Side-chain replacements in a nanobody against Gallaecimonas aminodeoxychorismate lyase

The target is aminodeoxychorismate lyase from Gallaecimonas: MLSLEPYPSRLQYGDGHFTTVRVSAGLPVNWQAHQYRLDEACARLAMAPIDWQALTPAVMAEAKLQGQGGLKILVARAPGGRGYKPGPGENHIWLSRFAEPAHYPQWRQAGISLAQLPITLGSSPLLAGLKHCNRLEQVLAAQALIELNCDDGILLDESGHVVSAISANVFWFNDGKLHTPSLDKAGVQGTLRSQILAQSSVLVGRWGFDALLAADEVFITNALMGVVPVRRIEPKHFGDFSQTRSLINNLQL

The starting nanobody, numbered sequentially: QVQLVESGGGLVQAGDSLRLSCAASGLILGLYFMGWFRQAPGREREFVASIAQNGITNYGTDSVKGRFAISRDNAKNTMYLQMNSLKPEDTAVYYCAAAFDGLSEESFRYWGQGTQVTVSS

Structure prediction before any mutation:
């Protein structure tokens, strides 16, 4: 298909970032955390600040219309400049409503299966932690997952260290201690990950895939799905989610 | 746009106390692993103290532990370093820094400009 229409934004360079907000009872869940994420991304990418007086009412209106589900906020740098050089101006912002995936309630209750993905994430310390628009690695990971007959998959970095699931952070319990990978070189700093780190004792470090196989309990998390336990990572089966459920209750996740 | 600004340094005598402050803007301090580092002239920068997102603290050497105390006030978006029983060897430029995690000095993404602490004998 040929198109002759111009691109209206700098998204052709992946020059933007986004957040996915869970909507419950017509309200955006953890709204302040999402505001902070977008503000931090704008600061790190040297983008214009967001005008929250203008944007917040629009978000609240879209959440009310959504009722229950998700809301994506996509922020692109203002057009202008030459080539990669950014111009001055206000960001271009899109709001998109969408339904919560139908399988998420069952995932939360029964747990999911994870595969080790054959795609590794590159090291990008400059951009690590940001939910930016340069997501081709995750697209290829999702494509690879199709052949693996699992609900999601674990991404490693080039050094063989666990980073995350495709669109979720990963945590695990071992000997009563909660662990999660460092995101200093790759991965997305999720809003629930930040909340868990702020409210509980978590060991942050670098581990190979075998740490997940040795774990007592594994779970993944993002803002939309909440906390989802893992029932299987071949050849390991996890039959006990009690520490994960206790964490959910204690932190009111 | 992210900025960490240290203050509270100065010239003091051995045995005195100082309190350093690190004011943050463009980030939420309580969502970061925060640290204090110092660098004396002609020396490598060294780790002094850290405070994790959940408030757990750590200290670089036994000579610092027990004399220095790191803390933060999330409402003011400010981190502090209380330095007691100061010694001439504590003389350095003190830097605050922020990271997503505290695995190594390389993990610290944002750095302040530093504040001078000078301890005379």

Every structure here, and every rise, fall or lack of change in binding, is a computed estimate rather than a measurement.

The first candidate combines p.Ile28Tyr, p.Asn54Ala and p.Phe100Arg. In the nanobody, Ile28 (CDR1) rests on target Tyr36, Asn54 (CDR2) lies against target Ser200 and hydrogen-bonds to its backbone, and Phe100 (CDR3) contacts target Gly129 and Gln189. Computed binding goes down. The complex cannot be modelled reliably, and no single replacement can be blamed.

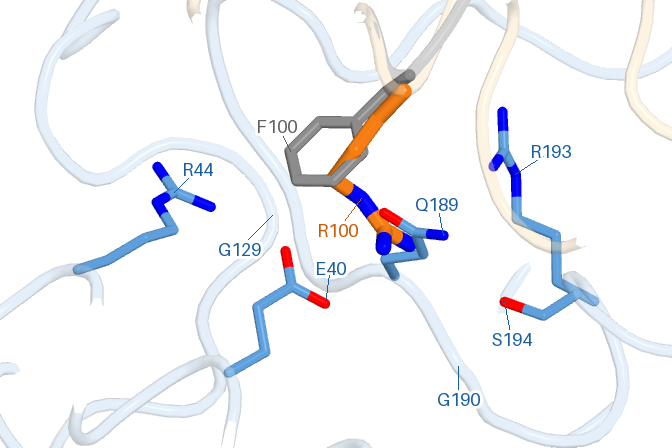
p.Phe100Arg overlaid on the earlier pose near target Glu40, Arg44 and Gln189, with the old side chain gray, the new one orange and target residues blue. Each close-up shows one of several predicted models, with close polar atoms joined by dashes; the discussion ignores those that don't recur across predictions.

Next, p.Asn54Ala alone removes the amide that bonds to target Ser200. This is a poorer predicted binder than the starting design, again with an uncertain placement. A methyl group cannot hydrogen-bond, so the loss of that anchor is a plausible cause.

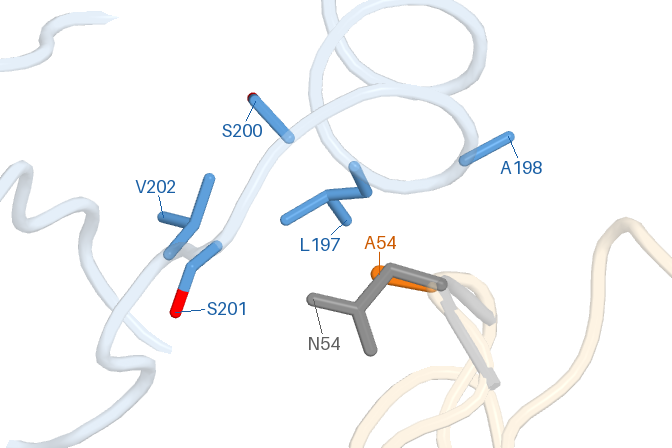
p.Asn54Ala overlaid on the earlier pose, with target Leu197, Ser200 and Ser201.

Pairing p.Asn54Ala with p.Phe100Arg alters both the Ser200 contact and the ring beside target Gly129 and Gln189. Computed binding goes down, and no dependable pose emerges. Since Ala54 is unfavorable by itself, this says little about arginine. The starting sequence remains the working design.

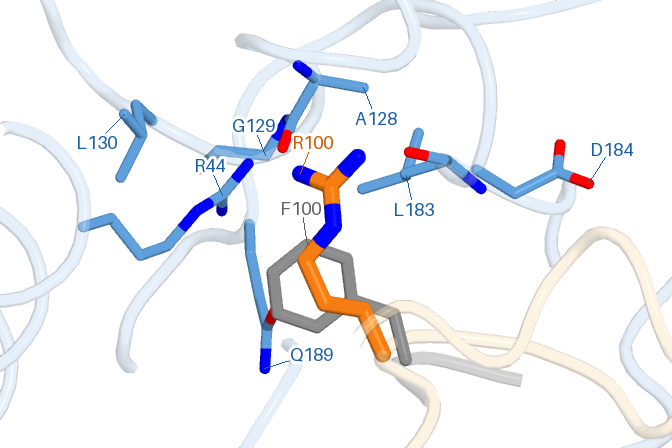
p.Phe100Arg overlaid on the earlier pose, with target Gly129, Asp184 and Gln189.

Another candidate joins p.Ile28Tyr and p.Phe100Arg with p.Leu103His in CDR3. The old residues touch target Tyr36, Gly129 and Gln189, and Arg206, respectively. The result is a better predicted binder, and it becomes the working design. Tyr28 keeps the Tyr36 contact, while Arg100 forms a salt bridge with target Glu40 and hydrogen bonds with Gln189 and Ser194. His103 only grazes target Val204 and Arg206. Arginine may suit these polar surroundings better than phenylalanine, but the gain belongs to the three replacements together.

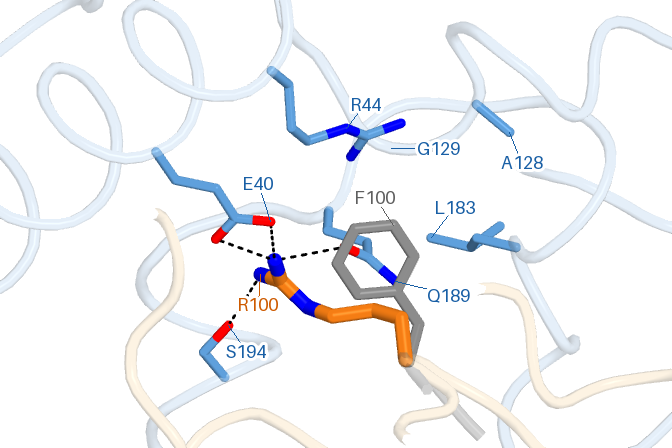
p.Phe100Arg among target Glu40, Arg44, Gln189 and Ser194.

In CDR1, p.Leu31Tyr replaces a leucine that just brushes target Ser194. Computed binding goes up, so Tyr31 is carried forward. The ring lies against target Ala33, Tyr36 and Ser194, probably filling space between helices that leucine leaves open. Nanobody Gln53 and Asn54 also settle against target Leu197 and Ser200.

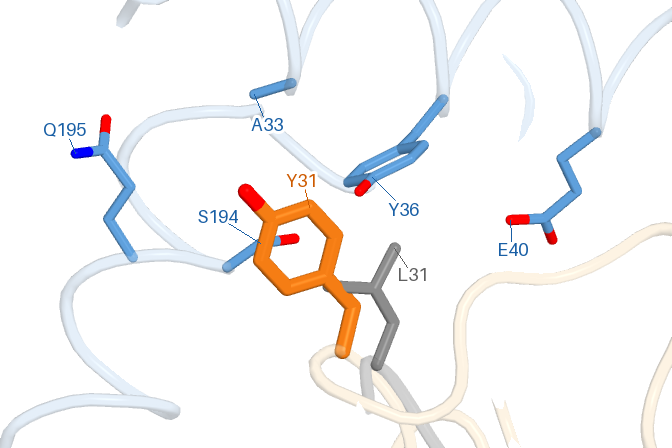
p.Leu31Tyr with target Ala33, Tyr36 and Ser194.

Applied to this working design, p.Asn54Ala again removes the side chain bonded to the backbone of target Ser200. The candidate is a poorer predicted binder. This time the pose is interpretable: Ala54 still touches Ser200 and makes a main-chain hydrogen bond with target Leu197. That apparently does not make up for the missing amide, and Asn54 stays.

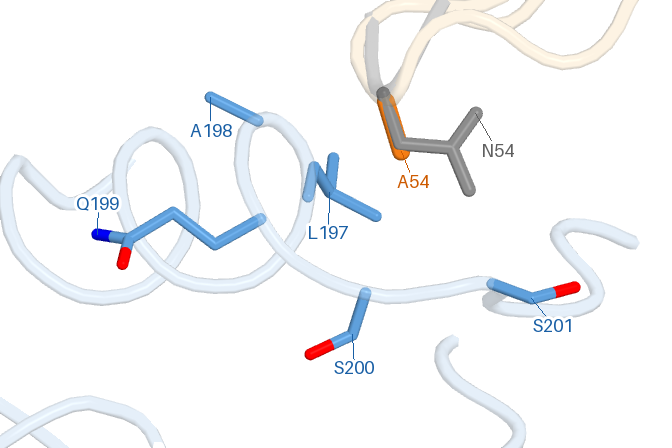
p.Asn54Ala beside target Leu197, Ala198 and Ser200.

The following candidate carries p.Tyr28Ile, p.Tyr32Leu and p.Arg100Trp. Tyr28 sits on target Tyr36, Tyr32 in CDR1 packs against and hydrogen-bonds to target Glu40, and Arg100 is now modelled near the similarly charged target Arg44. Computed binding goes down sharply, leaving no trustworthy pose. Leucine cannot bond to Glu40, and tryptophan may fit poorly at a polar site, but the three effects cannot be separated.

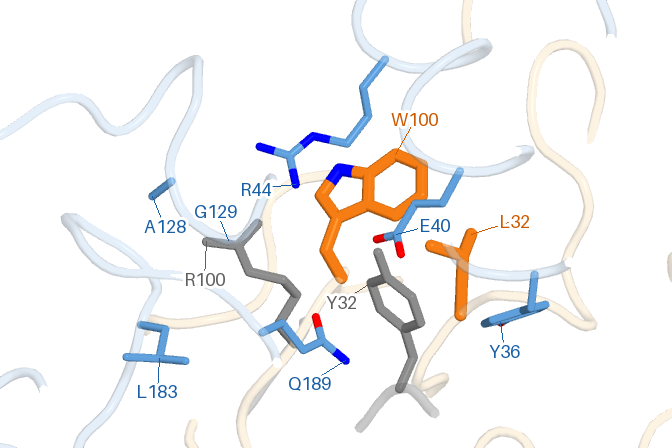
p.Arg100Trp and p.Tyr32Leu with target Tyr36, Glu40, Arg44 and Gln189.

With p.Leu29Phe, the change falls on a CDR1 residue that has no lasting contact with the target. This makes a much poorer predicted binder, whose placement is unclear. Contacts do not explain the drop. Perhaps leucine supports the loop from within, and a rigid ring disturbs the neighboring tyrosines.

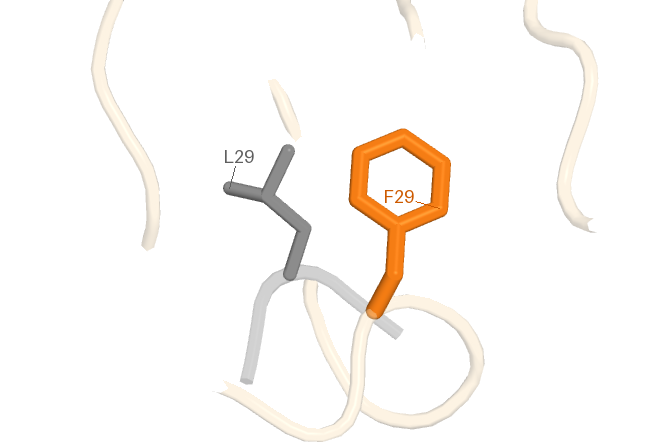
p.Leu29Phe, with no target residue close enough to be drawn.

Next door, p.Gly30Lys adds a long, charged side chain where glycine only skims target Ala198. Computed binding goes down steeply. Lys30 likewise hardly reaches Ala198, and nanobody Tyr28 even gains a hydrogen bond to target Asp39, so the contacts offer no clear cause. Glycine allows backbone angles that other residues resist, and CDR1 may need that freedom. The working design keeps Leu29 and Gly30.

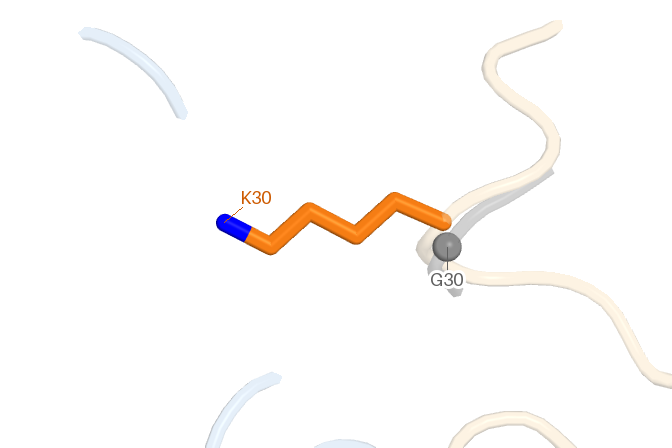
p.Gly30Lys, with no target residue near enough to show.

Two nanobody residues without persistent target contacts change together in p.Phe33Val (CDR1) and p.Gly102Ala (CDR3). This candidate is a better predicted binder, and both replacements enter the working design. Neither new residue engages the target, but CDR3 gains hydrogen bonds from Arg100 to target Ser194, Asp101 to Gln189 and His103 to Ser182. The pair may help indirectly by adjusting how the loop sits, though their separate contributions are unknown.

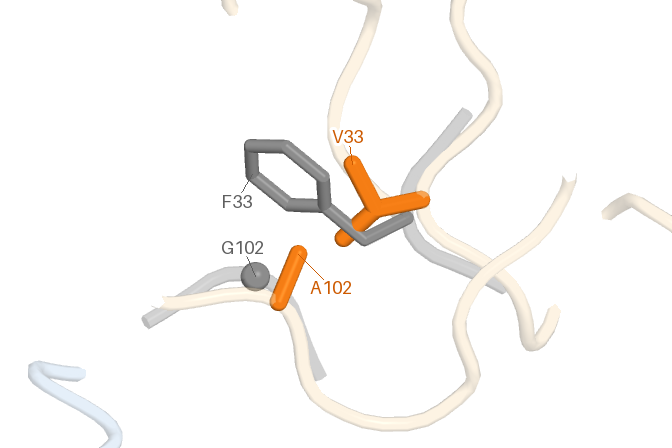
p.Phe33Val and p.Gly102Ala, with no target residue within drawing range.

The replacement p.Asp101Glu lengthens a CDR3 side chain by one carbon. Asp101 packs against target Ser182 and Val204, hydrogen-bonds to Gln189 and the Leu183 backbone, and forms a salt bridge with Arg193. Computed binding goes down by a large margin. Glu101 keeps the salt bridge and gains a bond to Ser182, but loses the Gln189 bond and brings its charge near target Asp184. Nanobody Tyr32 and Gln53 also lose their packing on target Glu40 and Leu197. The site seems sized for aspartate, which is retained.

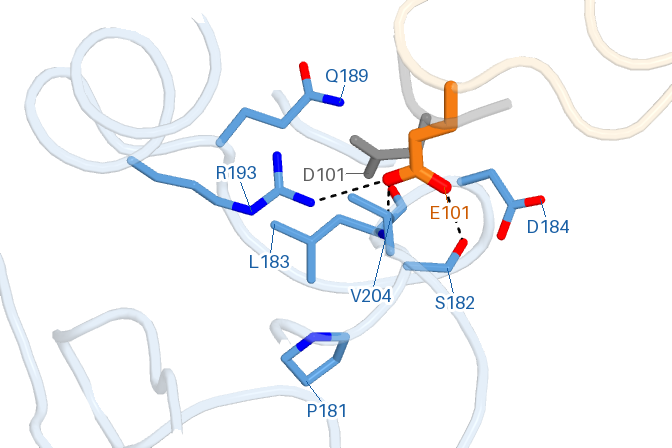
p.Asp101Glu among target Ser182, Asp184, Gln189, Arg193 and Val204.

Two rings are exchanged in p.Tyr31Val and p.Tyr110Gln. Tyr31 lies on target Tyr36 and Ser194, and Tyr110 in CDR3 hydrogen-bonds to target Arg44. The candidate is a poorer predicted binder. Val31 keeps Ser194 but loses Tyr36, and Gln110 makes no stable contact. Either loss could be responsible, and both tyrosines stay.

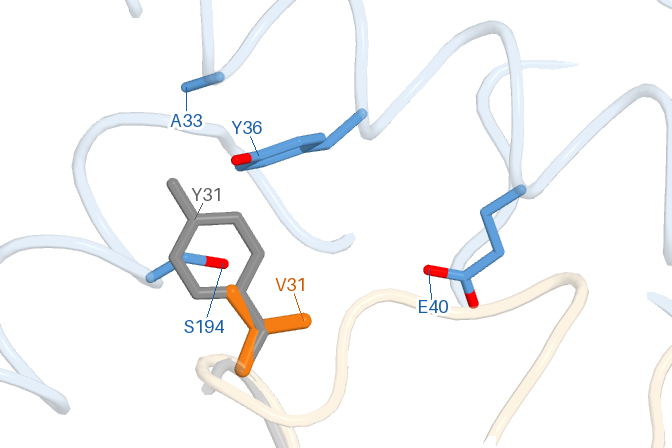
p.Tyr31Val with target Ala33, Tyr36 and Ser194.

With p.Tyr28Met, a flexible chain replaces the ring resting on target Tyr36. Computed binding goes down, so the working design is unchanged. Methionine still touches Tyr36, while nanobody Tyr32 gains a hydrogen bond to it and loses its packing on Glu40. A flat aromatic surface probably matches the target's tyrosine better.

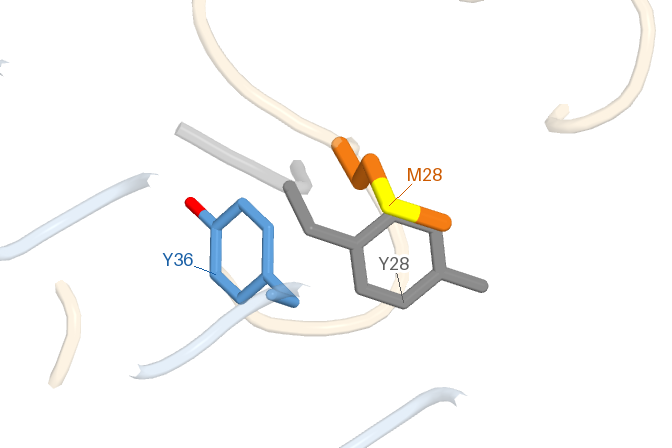
p.Tyr28Met next to target Tyr36.

In CDR3, p.His103Ile gives up a hydrogen bond to target Ser182. Computed binding goes up, and Ile103 is kept. It packs against target Ser182, Gly205 and Arg206, and nanobody Gln1 regains a main-chain hydrogen bond with target Ala43. Close nonpolar packing seems to be worth more here than histidine's bond.

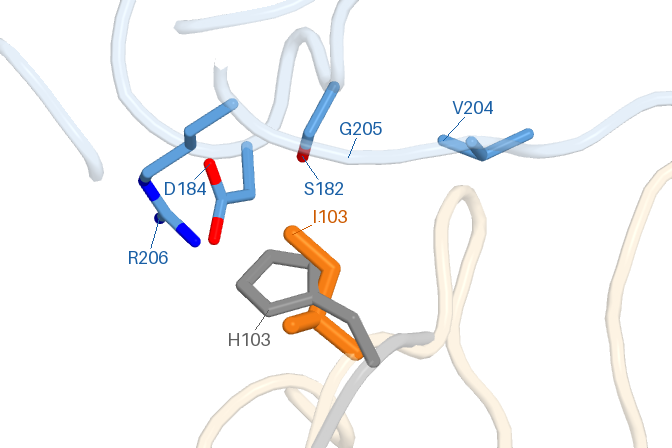
p.His103Ile with target Ser182, Gly205 and Arg206.

That candidate is the best overall, a far better predicted binder than the start, with a confidently modelled interface. It carries p.Ile28Tyr, p.Leu31Tyr, p.Phe33Val, p.Phe100Arg, p.Gly102Ala and p.Leu103Ile.

Its sequence is: QVQLVESGGGLVQAGDSLRLSCAASGLYLGYYVMGWFRQAPGREREFVASIAQNGITNYGTDSVKGRFAISRDNAKNTMYLQMNSLKPEDTAVYYCAAARDAISEESFRYWGQGTQVTVSS

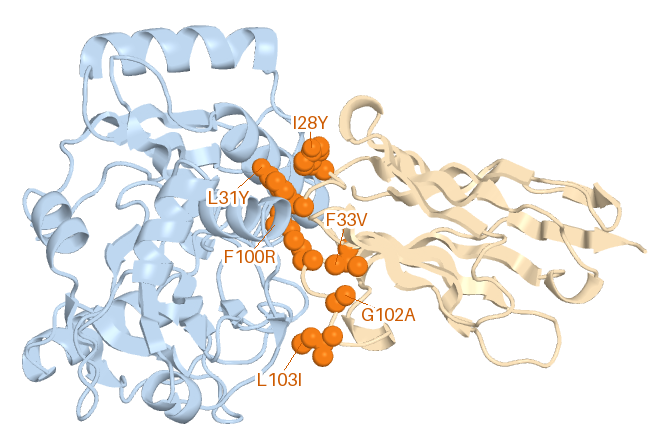
The whole final complex, with the target pale blue, the nanobody pale orange and side chains that differ from the start as orange spheres.

Against this target, the predictions favor tyrosines at nanobody positions 28 and 31, covering the helical surface around target Tyr36, with Tyr32 bonded to Glu40. They favor Asn54 for the backbone of target Ser200, the short carboxylate of Asp101 at Arg193 and Gln189, and a branched nonpolar residue at 103 against Gly205 and Arg206. Arg100 appears to fit beside target Gln189 and Ser194, although its Glu40 salt bridge does not persist. Like Val33 and Ala102, it is supported only in combination.

The predictions argue against alanine at 54, glutamate at 101 and trading the CDR1 tyrosines for nonaromatic side chains, although only Tyr28 is tested alone in that way. They also disfavor phenylalanine at 29 and lysine at 30, where a residue with little or no target contact may still set the shape of the loop.